# Fitting a minibinder to an arginine-rich face of a DUF1318 protein

This site on a DUF1318 domain-containing protein from Sphingomonadaceae is mostly helical, with leucines and valines lying among many arginines. The chemical problem is to cover the nonpolar patches while leaving the charged groups beside them access to either a partner or water. All structures and binding outcomes here come from computation, and none is measured.

Target sequence: MISLVALMLAAQAPSASERVTIALADGSVGERYDGYLDFVIDPDLSTRRAVGNVNARRRSLYTELGQRRNIAPERVGIYTACRLMARMPENGWYQLANRAWQQRIAGAPPPRPDYCPVTNDAR

Starting binder, 89 residues: MSEDELDEIEVTEDELIALIKNMSKLDKRDLQVHLDFLEEDDIDDKEEFFKELKNYLIRFAILDDDDDDPEEIKELKKKIKKAAKKAKK

The two are predicted to dock like this:
């Protein structure tokens, strides 16, 4: 008996956020130094749109946090990227300010550029 | 949207939990990064912390539009969007 569950799974395309999660896992999308997703490998249109949707949400958040903390949204994005890099999974891709893509090597510590704040937990 | 406008939006704790449960792995990671920022700000007051979490989730619900959401989640997001328009007045 092929269940209704199997038919439902076969009929569904991944959501925009799930598509980005897949792209992060396969290395086609990475984390930019400024807090936005970007493409390590040229994407198809659906992936490009899904990344755009996530980046639009991130931009709105950075603007609101910037207003609250009286700092430019761009700096909020840079500090957010510091947190994302601290949580970077092994084999994940990131881009520093030089715009070159780098990969977190398995077994290496997460990347922390010099401009990233040192928290009490991160010392 | 201003914090005063967000404060006027009524969302139950169960509704906030439902939003979190529906999040993708990416969205949950972004939420965790935001929570890390809140802890850095020395928000020790549980009420202030939950207010900030609520405001984040309301903003997320307003901005996230996913055709593949369960119908209950779609209706919850619509309710929040309506309340947000009302609060701006």
């Amino acid at each position: 008996m092929i269940s209704l569950v199997a038919l439902m799974l076969a009929a569904q395309a991944p959501s925009a956020s799930e598509r980005v999660t897949i792209a992060l896992a396969d290395g086609s999308v990475g984390e930019r130094y400024d807090g936005y997703l970007d493409f390590v490998i040229d994407p198809d249109l659906s992936t490009r749109r899904a990344v755009g949707n996530v980046n639009a949400r991130r931009r709105s958040l950075y603007t609101e946090l910037g207003q609250r903390r009286n700092i430019a949204p761009e700096r909020v994005g840079i500090y957010t990227a510091c947190r994302l890099m601290a949580r970077m999974p092994e084999n994940g891709w990131y881009q520093l300010a030089n715009r070159a893509w780098q990969q977190r090597i398995a077994g290496a510590p997460p990347p922390r550029p010099d401009y990233c704040p040192v928290t009490n937990d991160a010392r | 949207m201003s914090e005063d406008e967000l404060d006027e939006i009524e969302v139950t704790e169960d509704e906030l939990i439902a939003l979190i449960k529906n999040m993708s792995k990416l969205d949950k990671r972004d939420l965790q990064v935001h929570l890390d920022f809140l802890e850095e700000d020395d928000i020790d007051d549980k009420e202030e912390f939950f207010k900030e979490l609520k405001n984040y989730l309301i903003r997320f619900a307003i901005l996230d539009d996913d055709d593949d959401d369960p119908e209950e989640i779609k209706e919850l997001k619509k309710k929040i969007k309506k309340a947000a328009k009302k609060a701006k007045k």

Each mutant carries substitutions in the binder and is compared with the current lead, the best design so far.

## The flanking loops and helix 3

Per the model, S24A+D64E probably lowers affinity for the target sharply. In the current lead, the binder's loop residue Ser24 rests against target Ser17, and Asp64, in another loop, forms a salt bridge with target Arg57. The mutant removes a hydroxyl and lengthens the acid. It has no reliable pose, and the effects of the two substitutions cannot be separated.

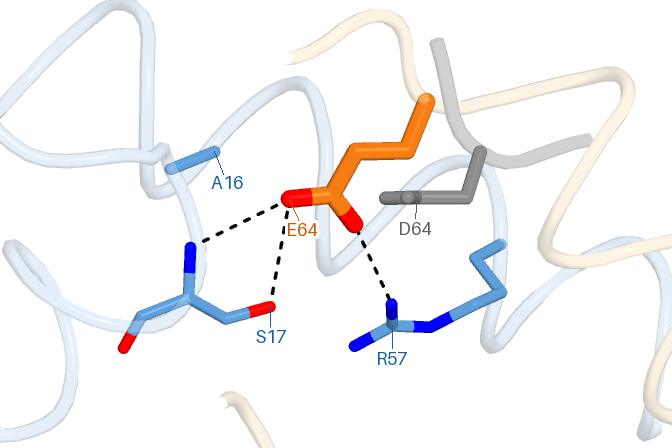
D64E near target Ala16, Ser17 and Arg57, with the old side chain gray, the new one orange and target residues blue. Only one of the repeated predictions is pictured each time, with dashes for its possible hydrogen bonds; a bond that most other predictions lack is treated as absent in the text.

With D36L, predicted binding holds steady. Binder Asp36, on helix 3, pairs with target Arg87, whereas leucine only grazes it. The salt bridge seems dispensable, perhaps because water competes for both charges. The current lead keeps Asp36.

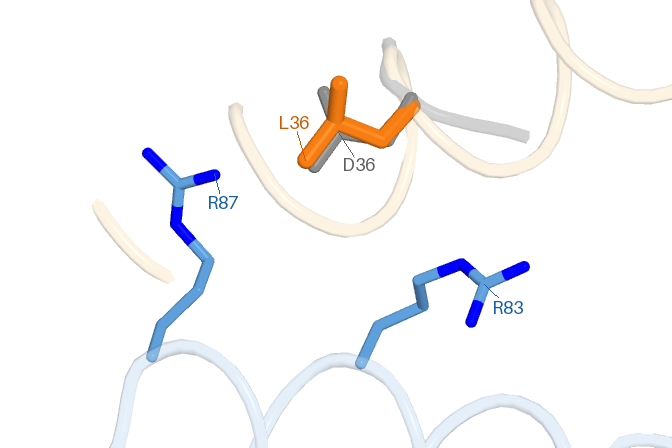
D36L beside target Arg83 and Arg87.

Computationally, the binder carrying S24D+K25P binds less well than the current lead. Binder Ser24 and Lys25 lie against target Ser17 and Thr21 where helix 3 begins. An added charge or proline's rigid backbone could disturb this fit, but the mutant's placement is too uncertain to tell.

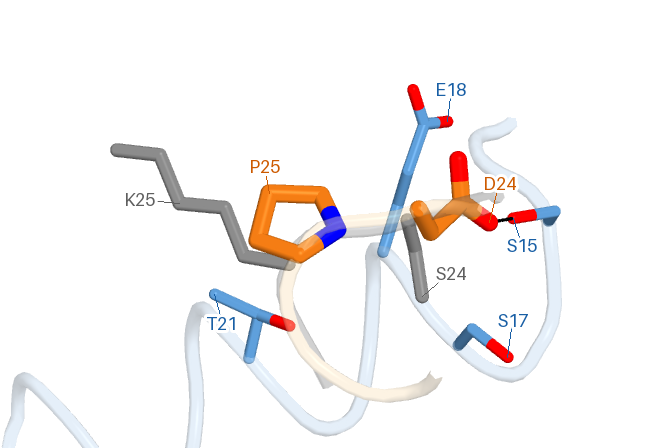
S24D+K25P near target Ser15, Ser17, Glu18 and Thr21.

The binder with R29K+D64K is predicted to fall far short of the current lead. Binder Arg29, on helix 3, bridges to target Glu31 while sitting near the like charge of target Arg58. Lysine keeps the positive charge at 29 but reverses the charge at 64, facing target Arg57. Repulsion there is plausible, although no trustworthy pose confirms it.

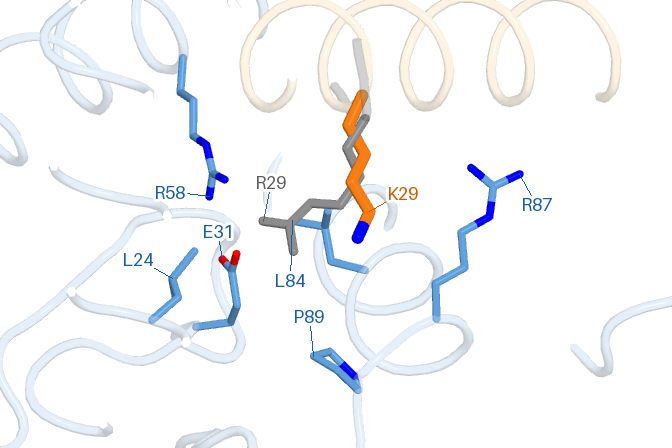
R29K among target Leu24, Glu31, Arg58, Leu84, Arg87 and Pro89.

## The leucine and valine patches

Predicted binding strength for Y56F is far lower than for the current lead. Binder Tyr56, on helix 4, lies against target Leu61. Phenylalanine keeps the ring and loses only the hydroxyl, yet the model can no longer place the binder with confidence. The known contact does not explain so large a loss.

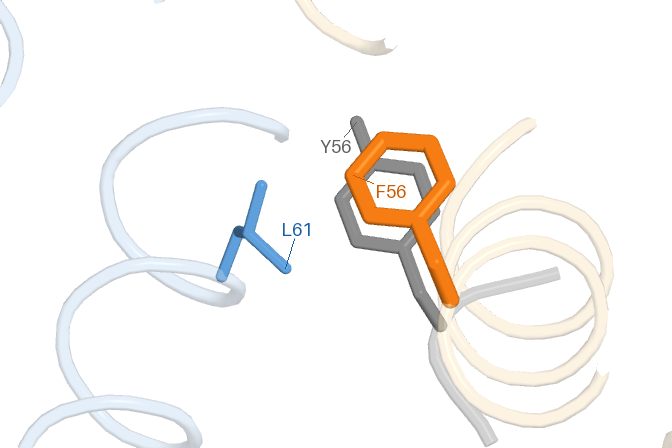
Y56F beside target Leu61.

Per the model, V33R probably weakens binding severely. Binder Val33, on helix 3, nestles against target Arg83 and Leu84. No dependable pose emerges for the mutant, but a long cation likely suits neither the space nor the positive surroundings.

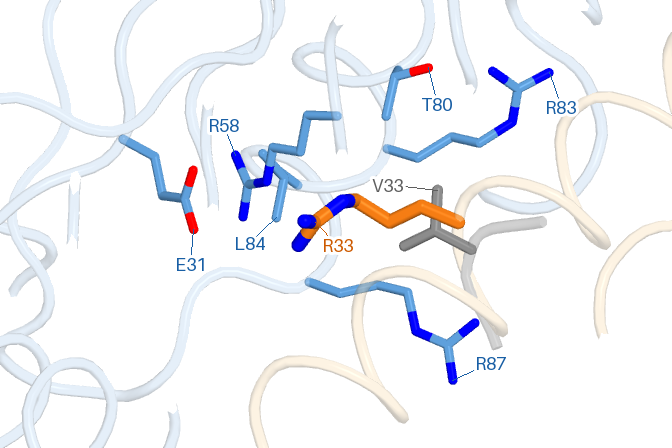
V33R among target Glu31, Arg58, Thr80, Arg83, Leu84 and Arg87.

With L26Y+D64R, predicted binding weakens. Binder Leu26, early in helix 3, covers target Val20 and Val54. Tyrosine might crowd that patch, and arginine at 64 replaces the acidic partner of target Arg57 with a like charge. The pose is unresolved, and either substitution could be responsible.

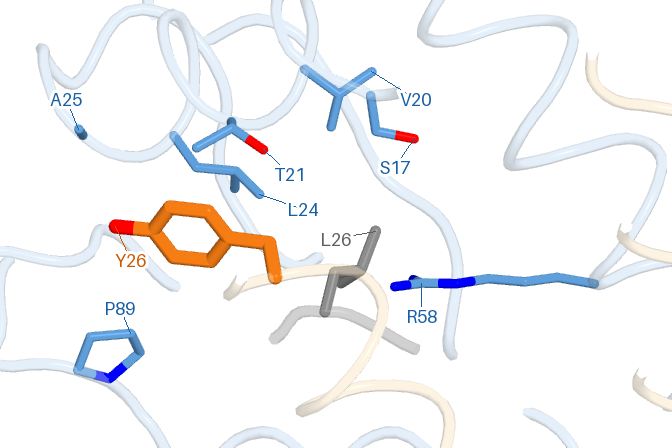
L26Y near target Ser17, Val20, Thr21, Leu24, Ala25, Arg58 and Pro89.

## Around target Arg57, Ser17 and Glu31

Computationally, L63K compares unfavorably with the current lead. Binder Leu63, on helix 4, leans on target Arg57, whose long side chain offers some nonpolar surface. Lysine presumably brings unwelcome positive charge, though its own contacts cannot be established.

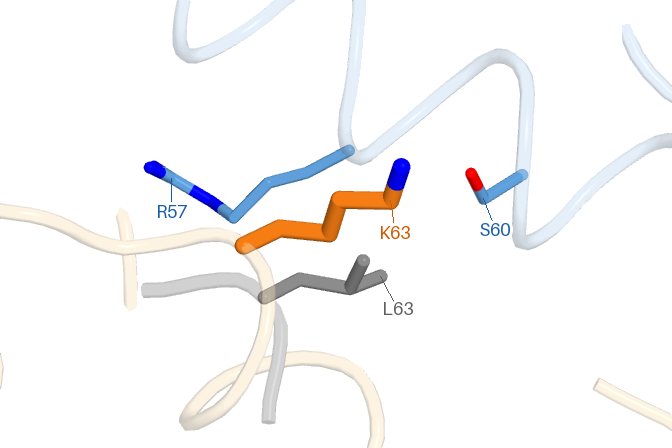
L63K beside target Arg57 and Ser60.

The binder with S24F is expected to underperform the current lead by a wide margin. A bulky ring replaces the small serine against target Ser17, and no convincing pose remains. Crowding is possible, but the mutants containing alanine or aspartate here also lose ground, so serine itself may matter. Those mutants each carry a second substitution, which leaves this tentative.

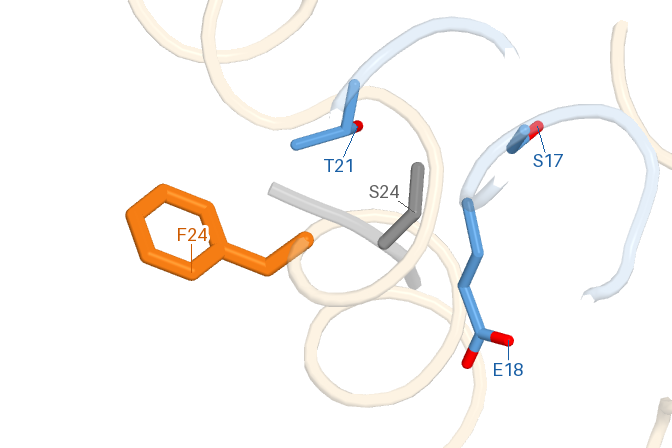
S24F, laid onto the earlier design's pose, near target Ser17, Glu18 and Thr21.

Modelled binding strength for R29K alone is far below that of the current lead, and the binding geometry is uncertain. Lysine could in principle still pair with target Glu31, so arginine's reach or its flat guanidinium group seems to matter beyond charge. This substitution is enough to account for the R29K+D64K result, which therefore says little about position 64.

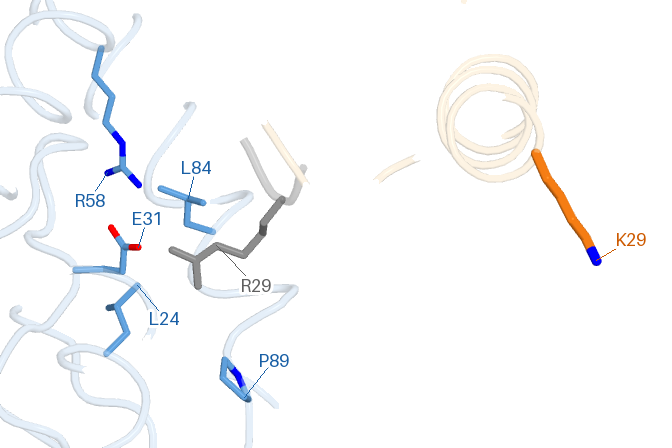
R29K, laid onto the earlier design's pose, near target Leu24, Glu31, Arg58, Leu84 and Pro89.

## Along helix 3

Per the model, D36S probably boosts affinity for the target. Binder Asp36 gives up its salt bridge to target Arg87, and serine hydrogen-bonds with target Arg83, including through backbone. Since leucine also removes the charge but brings no gain, the new hydrogen bonding is the likelier explanation. This mutant becomes the current lead.

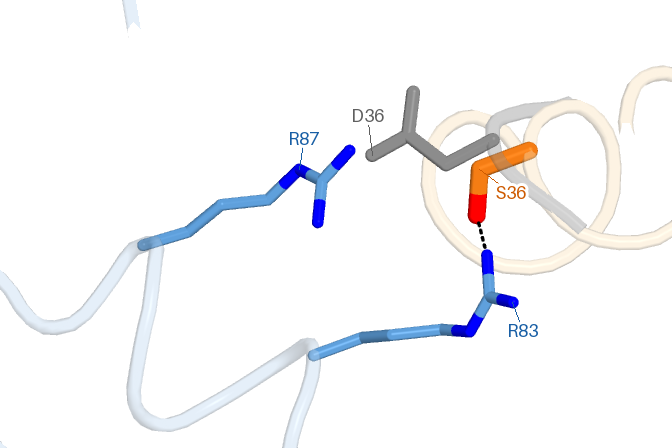
D36S beside target Arg83 and Arg87.

With L26V+Q32A, predicted binding improves. Binder Leu26 contacts target Val20 and Val54, while the shorter valine contacts target Val20 and Leu24. Binder Gln32, also on helix 3, hardly reaches target Arg87 in the current lead, and the same is true of alanine. Repacking at 26 may help, as may alanine's preference for helices, but neither is isolated. Both substitutions join the current lead.

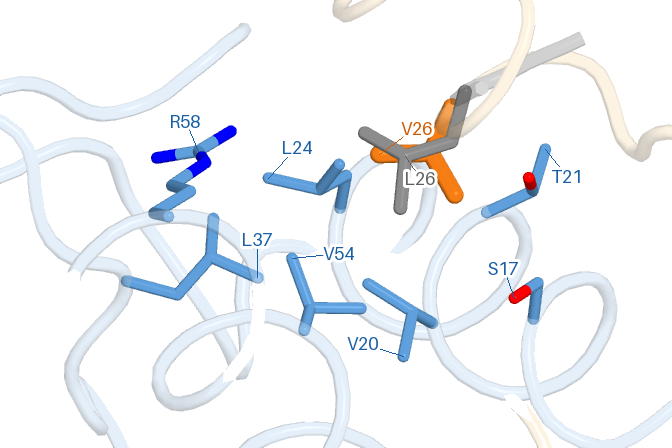
L26V among target Ser17, Val20, Thr21, Leu24, Leu37, Val54 and Arg58.

Computationally, the binder carrying R29Y+R59T binds far less well than the current lead. By now binder Arg29 lies against target Leu84 and Arg87 as well as pairing with Glu31, whereas tyrosine only brushes target Leu84 and Pro89. On helix 4, binder Arg59 bridges to target Glu64. Threonine touches target Leu61 and Glu64 but has no charge to offer.

Other contacts shift too: binder Val33 trades target Arg87 for Thr80, binder Phe37 and Leu63 lose target Thr80 and Arg57 respectively, and binder Glu52 gains a salt bridge to target Arg69. Leaving the target's glutamates without their arginine partners plausibly contributes, though the cost cannot be divided between the substitutions.

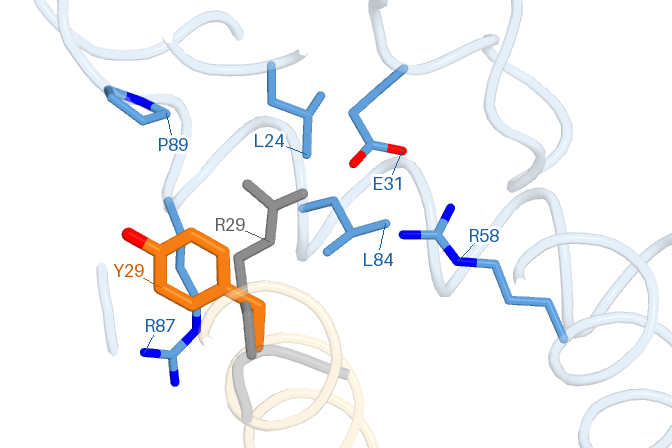
R29Y among target Leu24, Glu31, Arg58, Leu84, Arg87 and Pro89.

The binder with E40D is predicted to match the current lead. Both acids at this helix 3 position form a salt bridge with target Arg83, whose flexibility probably absorbs the difference in length. Glu40 stays.

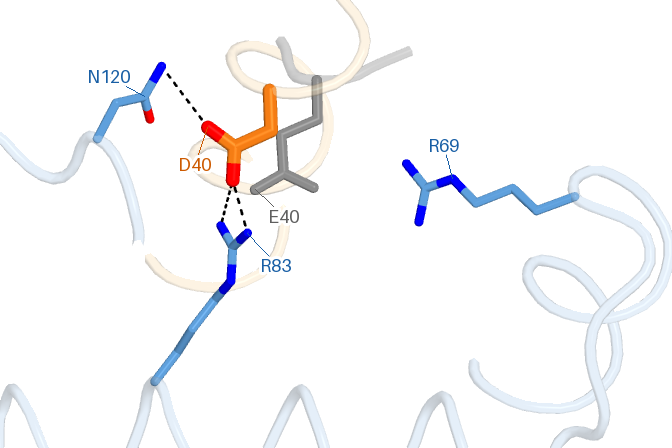
E40D near target Arg69, Arg83 and Asn120.

Computed binding strength for V26T seems level with the current lead. Threonine has valine's branched shape and keeps its packing against target Val20 and Leu24. It adds hydrogen bonding to target Thr21, but binder Lys25 loses its contact with that residue, and the changes may cancel. Val26 is retained.

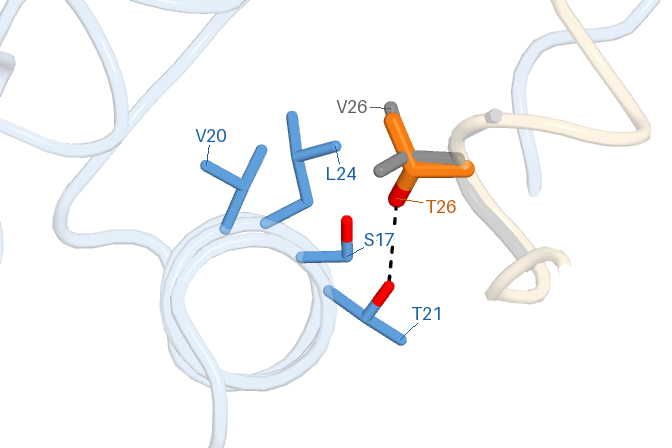
V26T beside target Ser17, Val20, Thr21 and Leu24.

## Along helix 4

Per the model, N55W probably raises affinity for the target. Binder Asn55 has no persistent target contact. Tryptophan spreads across target Leu61, Glu64, Leu65 and Arg68 and hydrogen-bonds to Glu64, while binder Arg59 gains hydrogen bonds to the side chain and backbone of target Ser60. The indole likely suits this mixed surface because it combines a broad nonpolar face with an NH donor. The substitution is carried forward.

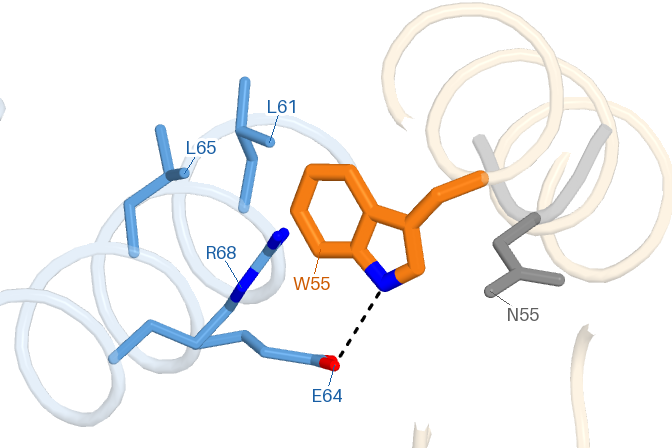
N55W against target Leu61, Glu64, Leu65 and Arg68.

## What this target wants from a binder

The best design overall is L26V+Q32A+D36S+N55W. It is predicted to bind far better than the starting binder, and its interface is modelled with confidence.

Final sequence: MSEDELDEIEVTEDELIALIKNMSKVDKRDLAVHLSFLEEDDIDDKEEFFKELKWYLIRFAILDDDDDDPEEIKELKKKIKKAAKKAKK

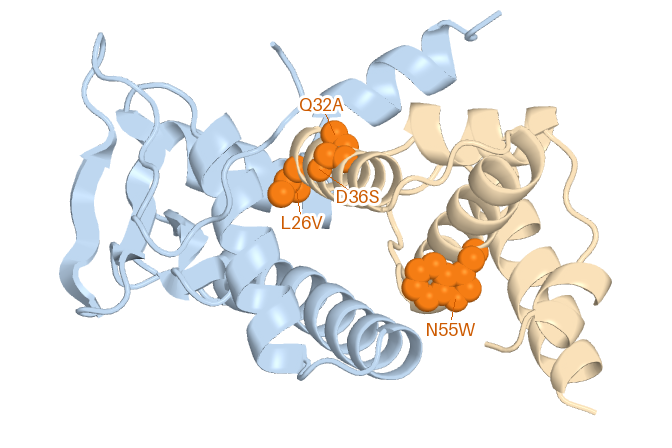
The whole final complex, with the target pale blue, the binder pale orange and side chains that differ from the start shown as orange spheres.

On binder helix 3, the predictions favor a compact branched residue, valine or threonine, at 26 against target Val20 and Leu24, and valine at 33 against target Arg83, Leu84 and Arg87. Position 36 does best with a small hydrogen-bonding side chain, and either acid serves at 40. Arginine is preferred at 29, where its final contacts are with target Leu84 and Arg87, so its value may lie partly in packing.

On helix 4, they favor tryptophan at 55 and tyrosine at 56 over the target's Leu61 patch, with leucine at 63 against target Arg57. Binder Arg59 facing target Glu64, and Asp64 facing target Arg57, look worth keeping, although neither is changed alone. Binder Asp27, Asp30, Asp41 and Glu52 also pair with target arginines, and Phe37 and Phe60 add aromatic packing, all untested by substitution.

The predictions argue against new positive charge at binder positions 33 and 63, a bulky ring in place of Ser24, and the seemingly mild R29K and Y56F. Overall, they favor pairing the target's charges where the geometry allows and covering its nonpolar patches with closely fitting side chains, especially ones that also supply a hydrogen bond.